# Side Chains at a Nanobody Interface with a PqqD Family Protein

The surface covered by the binder ran from an exposed strand, through a short turn, onto neighboring helices with hydrophobic and charged side chains. It belonged to a PqqD family protein from Rhodothermales, and the binder was a 123-residue nanobody.

Target, possibly one domain of the protein: MPTTLPPDTPLRRSDRAMHADVNGTAVMLDVEGGQYYGLNEVGTHIWGLLDAPATPAEIAADLPRHFAVEPAEAEAATWAFLADLLDRGMIEPA

Starting nanobody: QVQLVESGGGLVQAGGSLRLSCAASGRTSSIGEVGWFRQAPGKERESVAAISWIGGSTHYADSVKGRFTISRDNSKNTVYLQMNSLKPEDTAVYYCAALGLISIISDDDYDYWGQGTQVTVSS

Structure prediction before any mutation:
């Protein structure tokens, strides 16, 4: 089962994650694993919202303002993405 | 884990149409993009069309622009490829593939692949 994230717990980018913008999308480096990751358009947007601490609920509520997506689908994608980042150590509770 | 199942392939005469379906199941909330690829005998696999799971942005290979349309049903985990004005050179095995919200940059392969469905366009 995916990790359950509390909707009101602020999250922040980990100091172990490095990133660069490449033509409007983010590229991340997992410093410990030495692996480069690309983020798609939505992932890049969410990563940008984490420039300052943000909660899963805040992030999910923001997606429909920028993408054609229903709120429930935005929530599912947000939780999946944030859980993935947490599992990789790219974000952490703030 | 995402599972993808293609359907809708078959034999059709040149000028005809087919609609391919790609049904996704499993952890579909982690899908970032779905693409259709094709591979003819003796040729490398090539991208045909792609759609962003959220937002619905589409991209097409030049060889199919204006003839093929990729779409997603908002209420379903299914992506379609409508293929019109088919030509013999469209004959190939068509694969549905999904890329997650995060992908490994050094690997050009999509994360999940279907089994493929044959499309044969007779002249």
């Amino acid at each position: 089962m995916p990790t359950t994230l509390p909707p009101d717990t602020p999250l922040r980018r980990s100091d172990r994650a490095m990133h660069a913008d490449v033509n409007g999308t983010a590229v991340m480096l997992d410093v410990e694993g030495g692996q480069y990751y690309g983020l798609n358009e939505v992932g890049t947007h969410i990563w940008g919202l984490l420039d300052a601490p943000a909660t899963p609920a805040e992030i999910a509520a923001d997606l429909p303002r920028h993408f054609a997506v229903e709120p429930a689908e935005a929530e599912a994608a947000t939780w999946a993405f944030l859980a993935d980042l947490l599992d990789r150590g790219m974000i952490e509770p703030a | 884990q995402v599972q993808l199942v293609e359907s809708g392939g078959g034999l059709v005469q040149a000028g005809g149409s087919l609609r391919l379906s790609c049904a996704a199941s499993g952890r579909t909330s982690s899908i970032g993009e779905v693409g259709w690829f094709r591979q003819a005998p003796g040729k490398e696999r090539e991208s045909v069309a792609a759609i962003s799971w959220i937002g619905g942005s589409t991209h097409y290979a030049d060889s199919v622009k204006g003839r093929f349309t990729i779409s997603r049903d908002n209420s379903k985990n299914t992506v379609y490829l409508q293929m019109n004005s088919l030509k013999p050179e469209d004959t190939a095995v068509y694969y549905c593939a999904a890329l997650g919200l995060i992908s490994i940059i050094s690997d050009d392969d999509y994360d999940y692949w279907g089994q493929g469905t044959q499309v044969t366009v007779s002249s």

All structures and binding effects here were predictions from computer-built interfaces, with nothing measured. Numbering runs sequentially along each chain and follows no antibody scheme. Every substitution was in the binder, and each mutant was made from, and compared with, the best design so far.

## 1. G55H and I102L

In CDR2, G55 grazed the target's A68. In CDR3, I102 lay against target residues Y37, L39, F81, D84 and L85. The mutant ranked worse. The model could not place it reliably, leaving no contacts to show which substitution mattered.

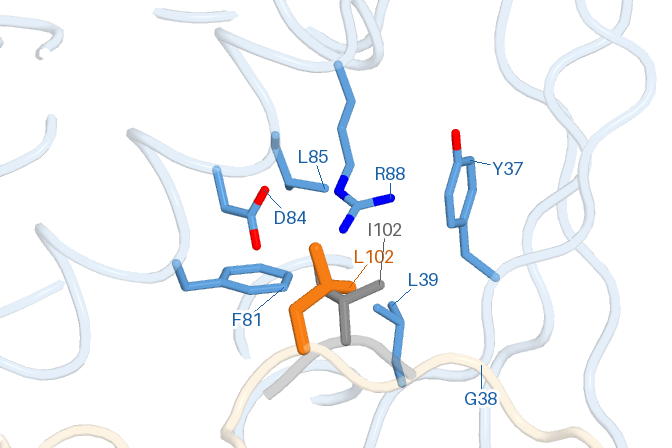
I102L near target Y37, L39 and F81, with the old side chain gray, the new one orange and target residues blue. The close-ups each come from a single predicted structure, whose polar contacts are dashed; a bond that most other predictions lack is treated as absent in the text.

## 2. I54V and S103T

I54 in CDR2 rested on the target's V42, F67 and V69, while S103 in CDR3 formed a backbone hydrogen bond with target G38. The pair was computed to be unfavorable. Its position on the target was uncertain, although the shorter valine may have underfilled that hydrophobic patch.

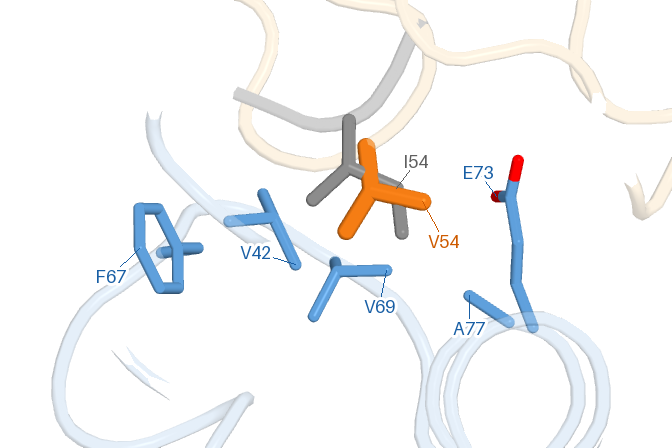
I54V beside target V42, F67 and V69.

## 3. S29N and L101G

S29 in CDR1 touched target A76. L101 in CDR3 met target F81 and made a backbone hydrogen bond with target N40. By the model, this mutant was less likely to bind. No dependable arrangement emerged; glycine may have removed useful packing and loosened the loop.

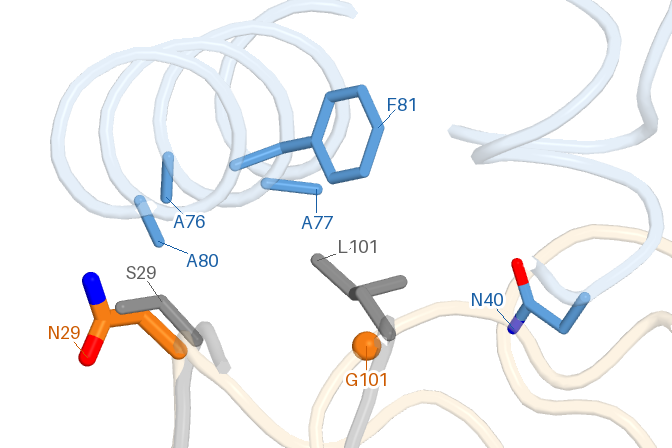
L101G and S29N laid onto the earlier design's pose, near target N40, A76 and F81.

## 4. I102W and I105W

I102 occupied the target patch around L39 and F81. I105 covered target V27 and Y36 through G38, with a backbone hydrogen bond to Y36. The double tryptophan ranked worse. Its placement was unresolved, but one or both rings may have been too bulky.

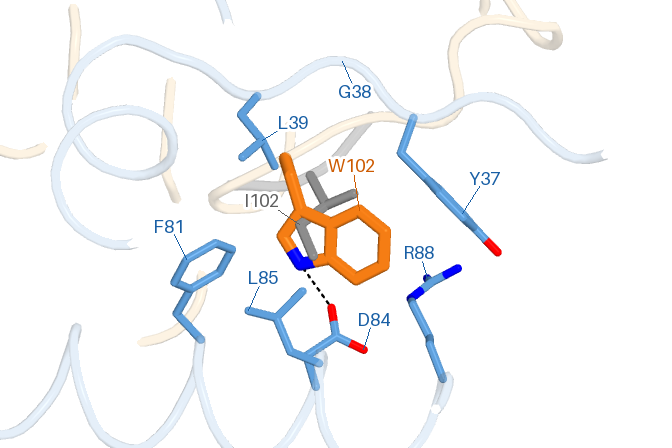
I102W among target Y37, L39, F81 and L85.

## 5. S30Q and S103I

S30 only brushed target A80, and S103 paired with the backbone of target G38. The ranking was about the same, and neither substitution was kept. Q30 remained peripheral, I103 added side-chain contact with G38, and binder W53 gained a hydrogen bond to target E73. Extra contacts alone did not ensure a better prediction.

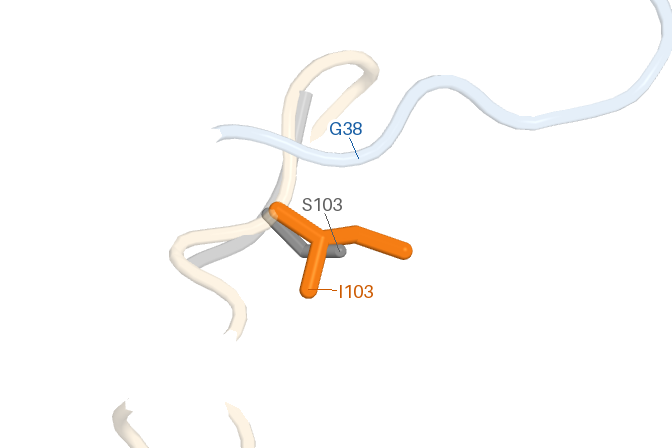
S103I next to target G38.

## 6. S29G and I104P

S29 sat against target A76, and I104 against target Q35 and Y37. This mutant ranked better and became the best design so far. G29 skimmed target A76, A77 and A80, while P104 retained Y37. Binder G55 gained a backbone hydrogen bond with target A68, and L101 reached target V42. Proline may have stiffened CDR3 in a suitable shape, or glycine may have let the binder settle closer.

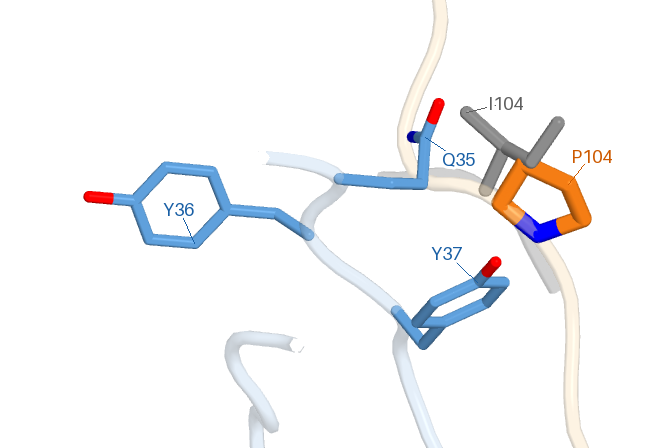
I104P alongside target Q35, Y36 and Y37.

## 7. I54Q and S103E

I54 covered the target's V42, F67 and V69, and S103 bonded to the backbone of target G38. The model judged the mutant far less likely to bind. It gave no trustworthy complex. A polar amide would plausibly suit that oily patch poorly, and glutamate added charge to an already acidic neighborhood.

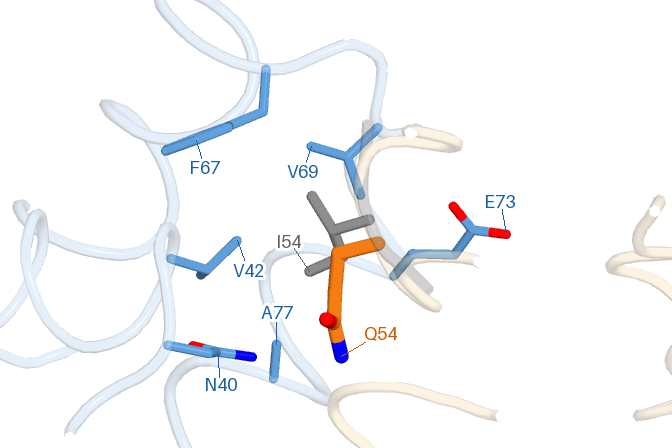
I54Q facing target V42, F67 and V69.

## 8. G29I and G32L

Both CDR1 glycines made glancing contact, G29 with target A76, A77 and A80, and G32 with target N40. Replacing them was computed to be strongly unfavorable. The binding geometry was unclear, though branched hydrophobic side chains could have crowded the interface or distorted the loop.

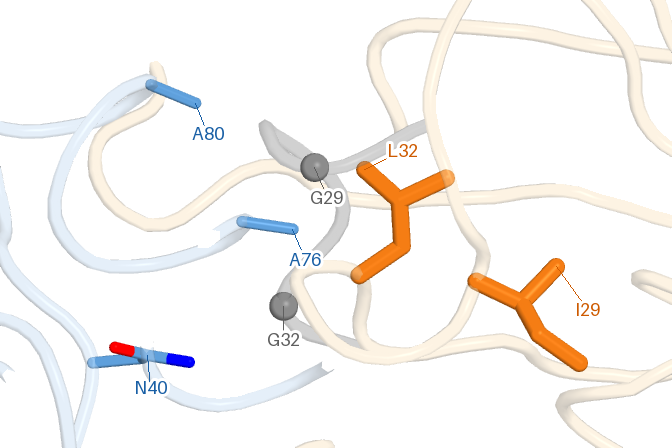
G29I and G32L laid onto the earlier design's pose, near target N40, A76 and A80.

## 9. L101D and S103F

L101 touched target V42, A77 and F81 and bonded to the N40 backbone; S103 bonded to that of target G38. The mutant ranked better, and both substitutions were carried forward.

Both backbone bonds survived. D101 added another hydrogen bond to N40 and still met V42 and F81, while F103 spread across target G38, L39 and N40. Binder W53 gained a hydrogen bond to target E73 as G55 lost its bond to A68. Fuller coverage around N40 was a plausible source of the gain.

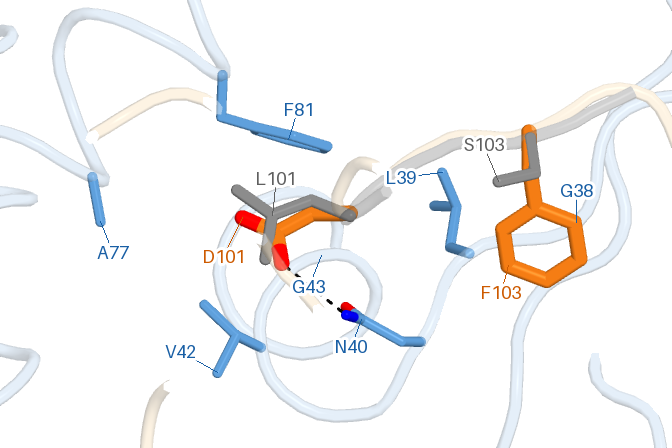
L101D and S103F around target G38, L39, N40 and V42.

## 10. D101E and P104S

D101 hydrogen-bonded to target N40 and contacted V42 and F81, while P104 leaned on target Y37. This pair ranked far worse. The model settled on no clear complex. The longer acid may have misplaced its charge, or serine may have relaxed the loop.

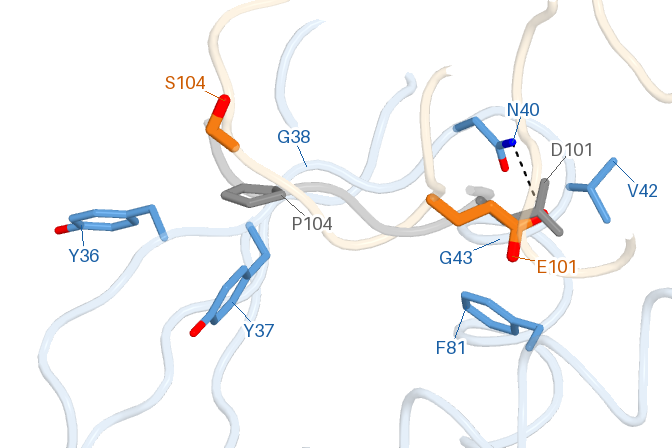
D101E and P104S near target Y37, N40, V42 and F81.

## 11. S57K and D101M

S57 in CDR2 had no consistent partner on the target, and D101 engaged target N40, V42 and F81. By the model, the mutant was more likely to bind, making it the best design so far.

K57 formed a salt bridge with target E41. M101 gave up the extra hydrogen bond to N40 but kept the backbone bond and the packing, and binder I102 regained contact with target L85. The charge pair probably helped, and methionine may have suited the hydrophobic surroundings better than aspartate, but the two effects were not separated.

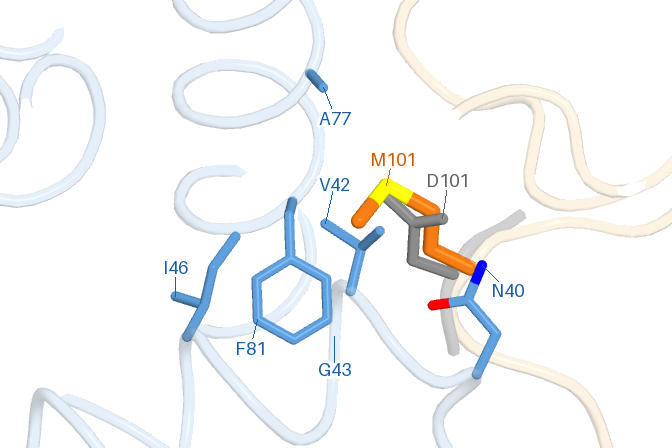
D101M among target N40, V42 and F81.

## 12. S30D and F103Y

S30 lightly touched target A80, and F103 covered target G38 through N40. The combination was computed to be unfavorable. Both new residues kept the old contacts, and binder I54 added target E73 and A77, so the contacts did not explain the decline.

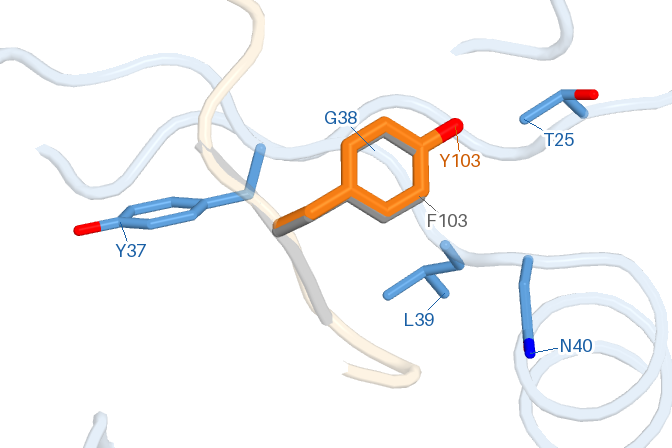
F103Y over target G38, L39 and N40.

## 13. M101L and F103S

M101 nestled against target N40, V42 and F81, and F103 against target G38 through N40. Restoring the starting residues ranked far worse. The backbone bonds persisted, but L101 traded packing against N40 for A77, and S103 offered no packing. Binder I102 also lost target L85 and R88. Backbone pairing apparently benefited from side-chain support.

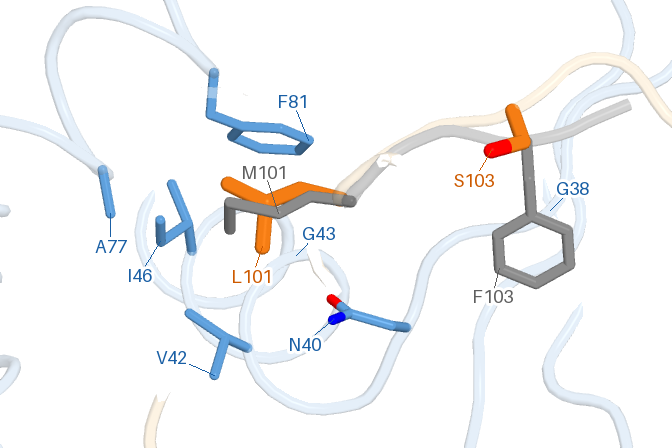
M101L and F103S near target G38, N40, V42 and F81.

## 14. G29V and F103I

G29 skimmed the target helix at A76, A77 and A80, and F103 lay over target G38 through N40. The mutant was much less likely to bind, by the model. V29 grazed target A80 and D84, and I103 kept only its backbone bond. Binder S30 gained target F81 and a hydrogen bond to D84, and I54 reached A77. Valine may have shifted CDR1 while CDR3 lost coverage.

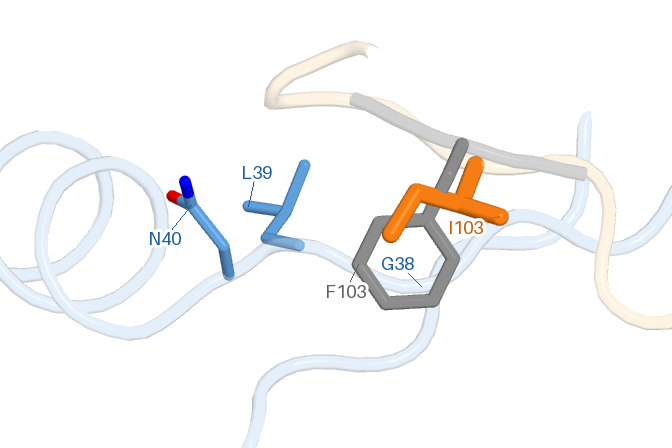
F103I beside target G38, L39 and N40.

## 15. I102L and F103N

I102 contacted target Y37, L39, F81, D84, L85 and R88; F103 spanned target G38 through N40. The computed effect was roughly neutral, and the pair was not adopted. L102 kept all but R88, and M101 added target A77. N103 touched only G38 but made an extra hydrogen bond to its backbone, perhaps offsetting the lost ring.

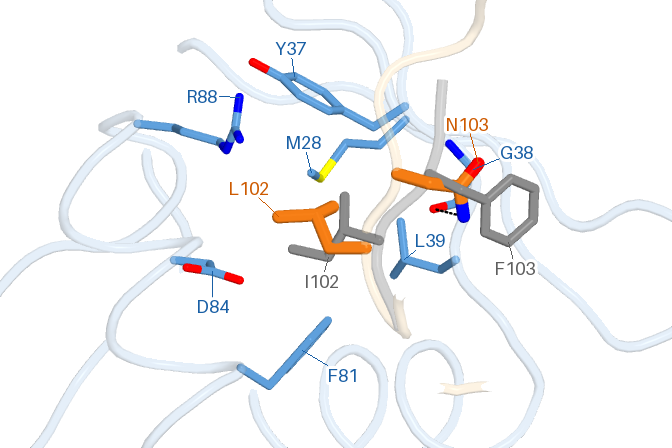
I102L and F103N near target Y37, G38, L39 and F81.

## 16. G29D and I102L

G29 barely met the target helix, while I102 filled the patch from target Y37 to R88. This mutant ranked about level with the best design so far, which stayed in place. D29 rested on target A76 and A80, L102 again lacked only R88, and M101 added A77. Leucine now looked tolerable at 102, casting suspicion on G55H in mutant 1, although the background differed.

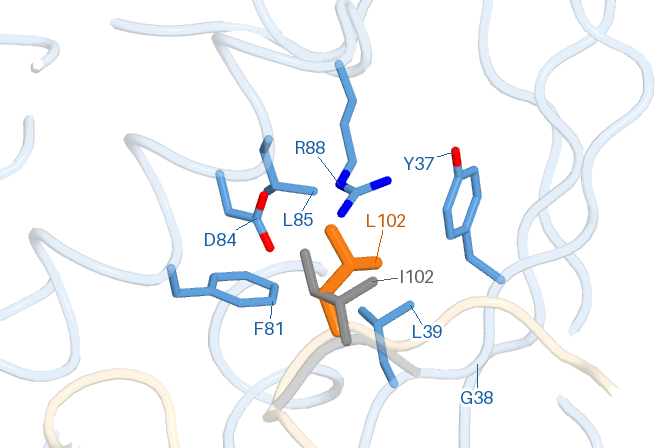
I102L among target Y37, L39, F81 and L85.

## 17. F103N and P104F

F103 covered target G38 through N40, and P104 now only brushed target Q35 through Y37. Together the substitutions ranked worse. F104 pressed against Q35 and Y37, but N103 lacked the extra bond seen in mutant 15, and binder I105 lost its backbone bond to target Y36. Removing proline may have disturbed the strand pairing.

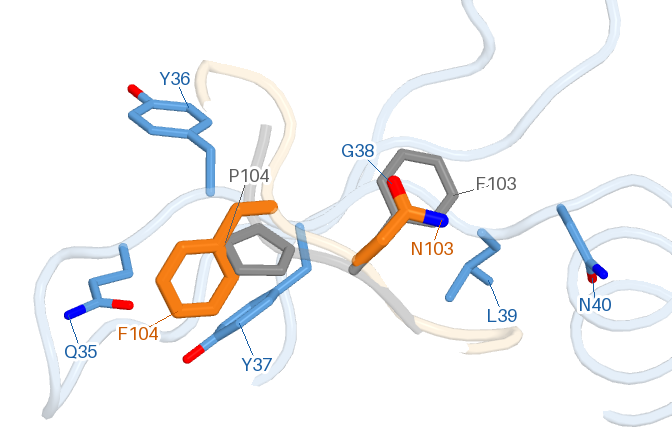
F103N and P104F along target Q35 through N40.

## 18. G32E and K57G

G32 grazed target N40, and K57 paired with target E41. The computed effect was highly unfavorable. E32 lay against N40, binder N74 hydrogen-bonded to target E73, and M101 reached A77, but the salt bridge vanished. Losing a positive charge while adding a negative one probably suited this acidic region poorly.

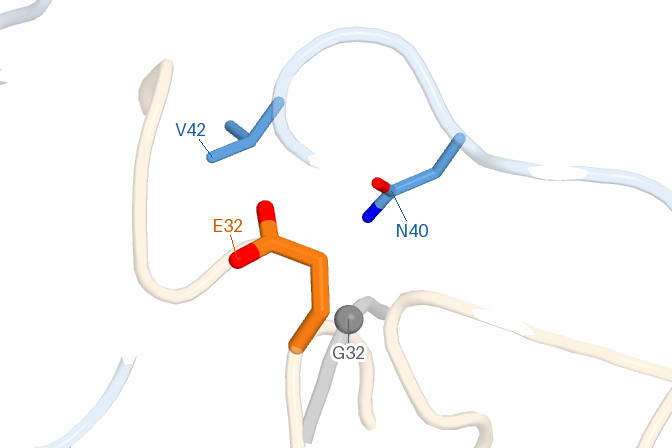
G32E near target N40 and V42.

## 19. K57S and F103P

K57 formed the salt bridge to target E41, and F103 covered target G38 through N40. The mutant ranked far worse. S57 found no lasting partner, and P103 retained only backbone bonding to G38. Both losses could have contributed, as could proline's lack of a backbone NH for strand pairing.

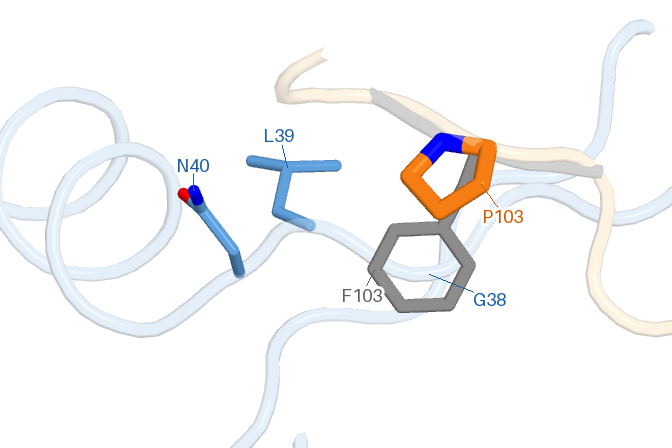
F103P beside target G38, L39 and N40.

## What the predictions favored

Mutant 11 was the best overall. Carrying S29G, S57K, L101M, S103F and I104P, it ranked far better than the start and had a confidently predicted interface.

Final nanobody: QVQLVESGGGLVQAGGSLRLSCAASGRTGSIGEVGWFRQAPGKERESVAAISWIGGKTHYADSVKGRFTISRDNSKNTVYLQMNSLKPEDTAVYYCAALGMIFPISDDDYDYWGQGTQVTVSS

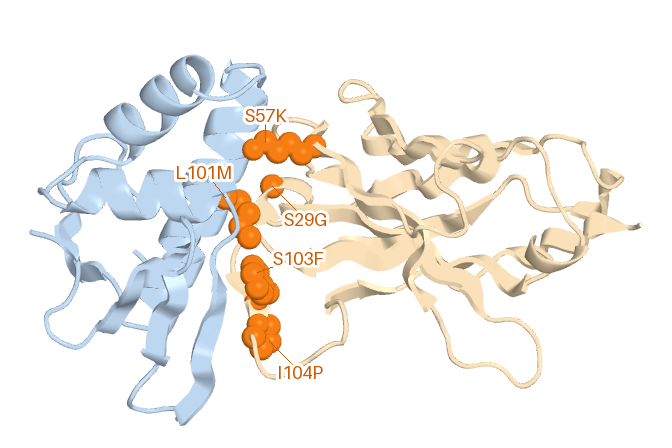
The final complex, with the target pale blue, the binder pale orange and side chains that differ from the start as orange spheres.

The predictions favored a CDR3 laid along the target's strand, with binder positions 101, 103 and 105 bonding to the backbones of target N40, G38 and Y36. Methionine at 101 covered target V42 and F81, isoleucine or leucine at 102 filled the patch around L39 and F81, and I105 covered V27. Phenylalanine suited 103, with asparagine a possible alternative, and proline suited 104. Outside CDR3, binder I54 met target V42, F67 and V69, while K57 and framework R72 formed salt bridges with target E41 and E73.

The predictions argued against tryptophans at 102 and 105, a shorter or polar residue at 54, valine or isoleucine at 29, replacing G32, and giving up K57 or P104. Since substitutions always came in pairs, each warning remained an inference. Overall, the model favored intact backbone pairing, moderately sized hydrophobic side chains in the nonpolar patches, and positive charges facing the target's glutamates.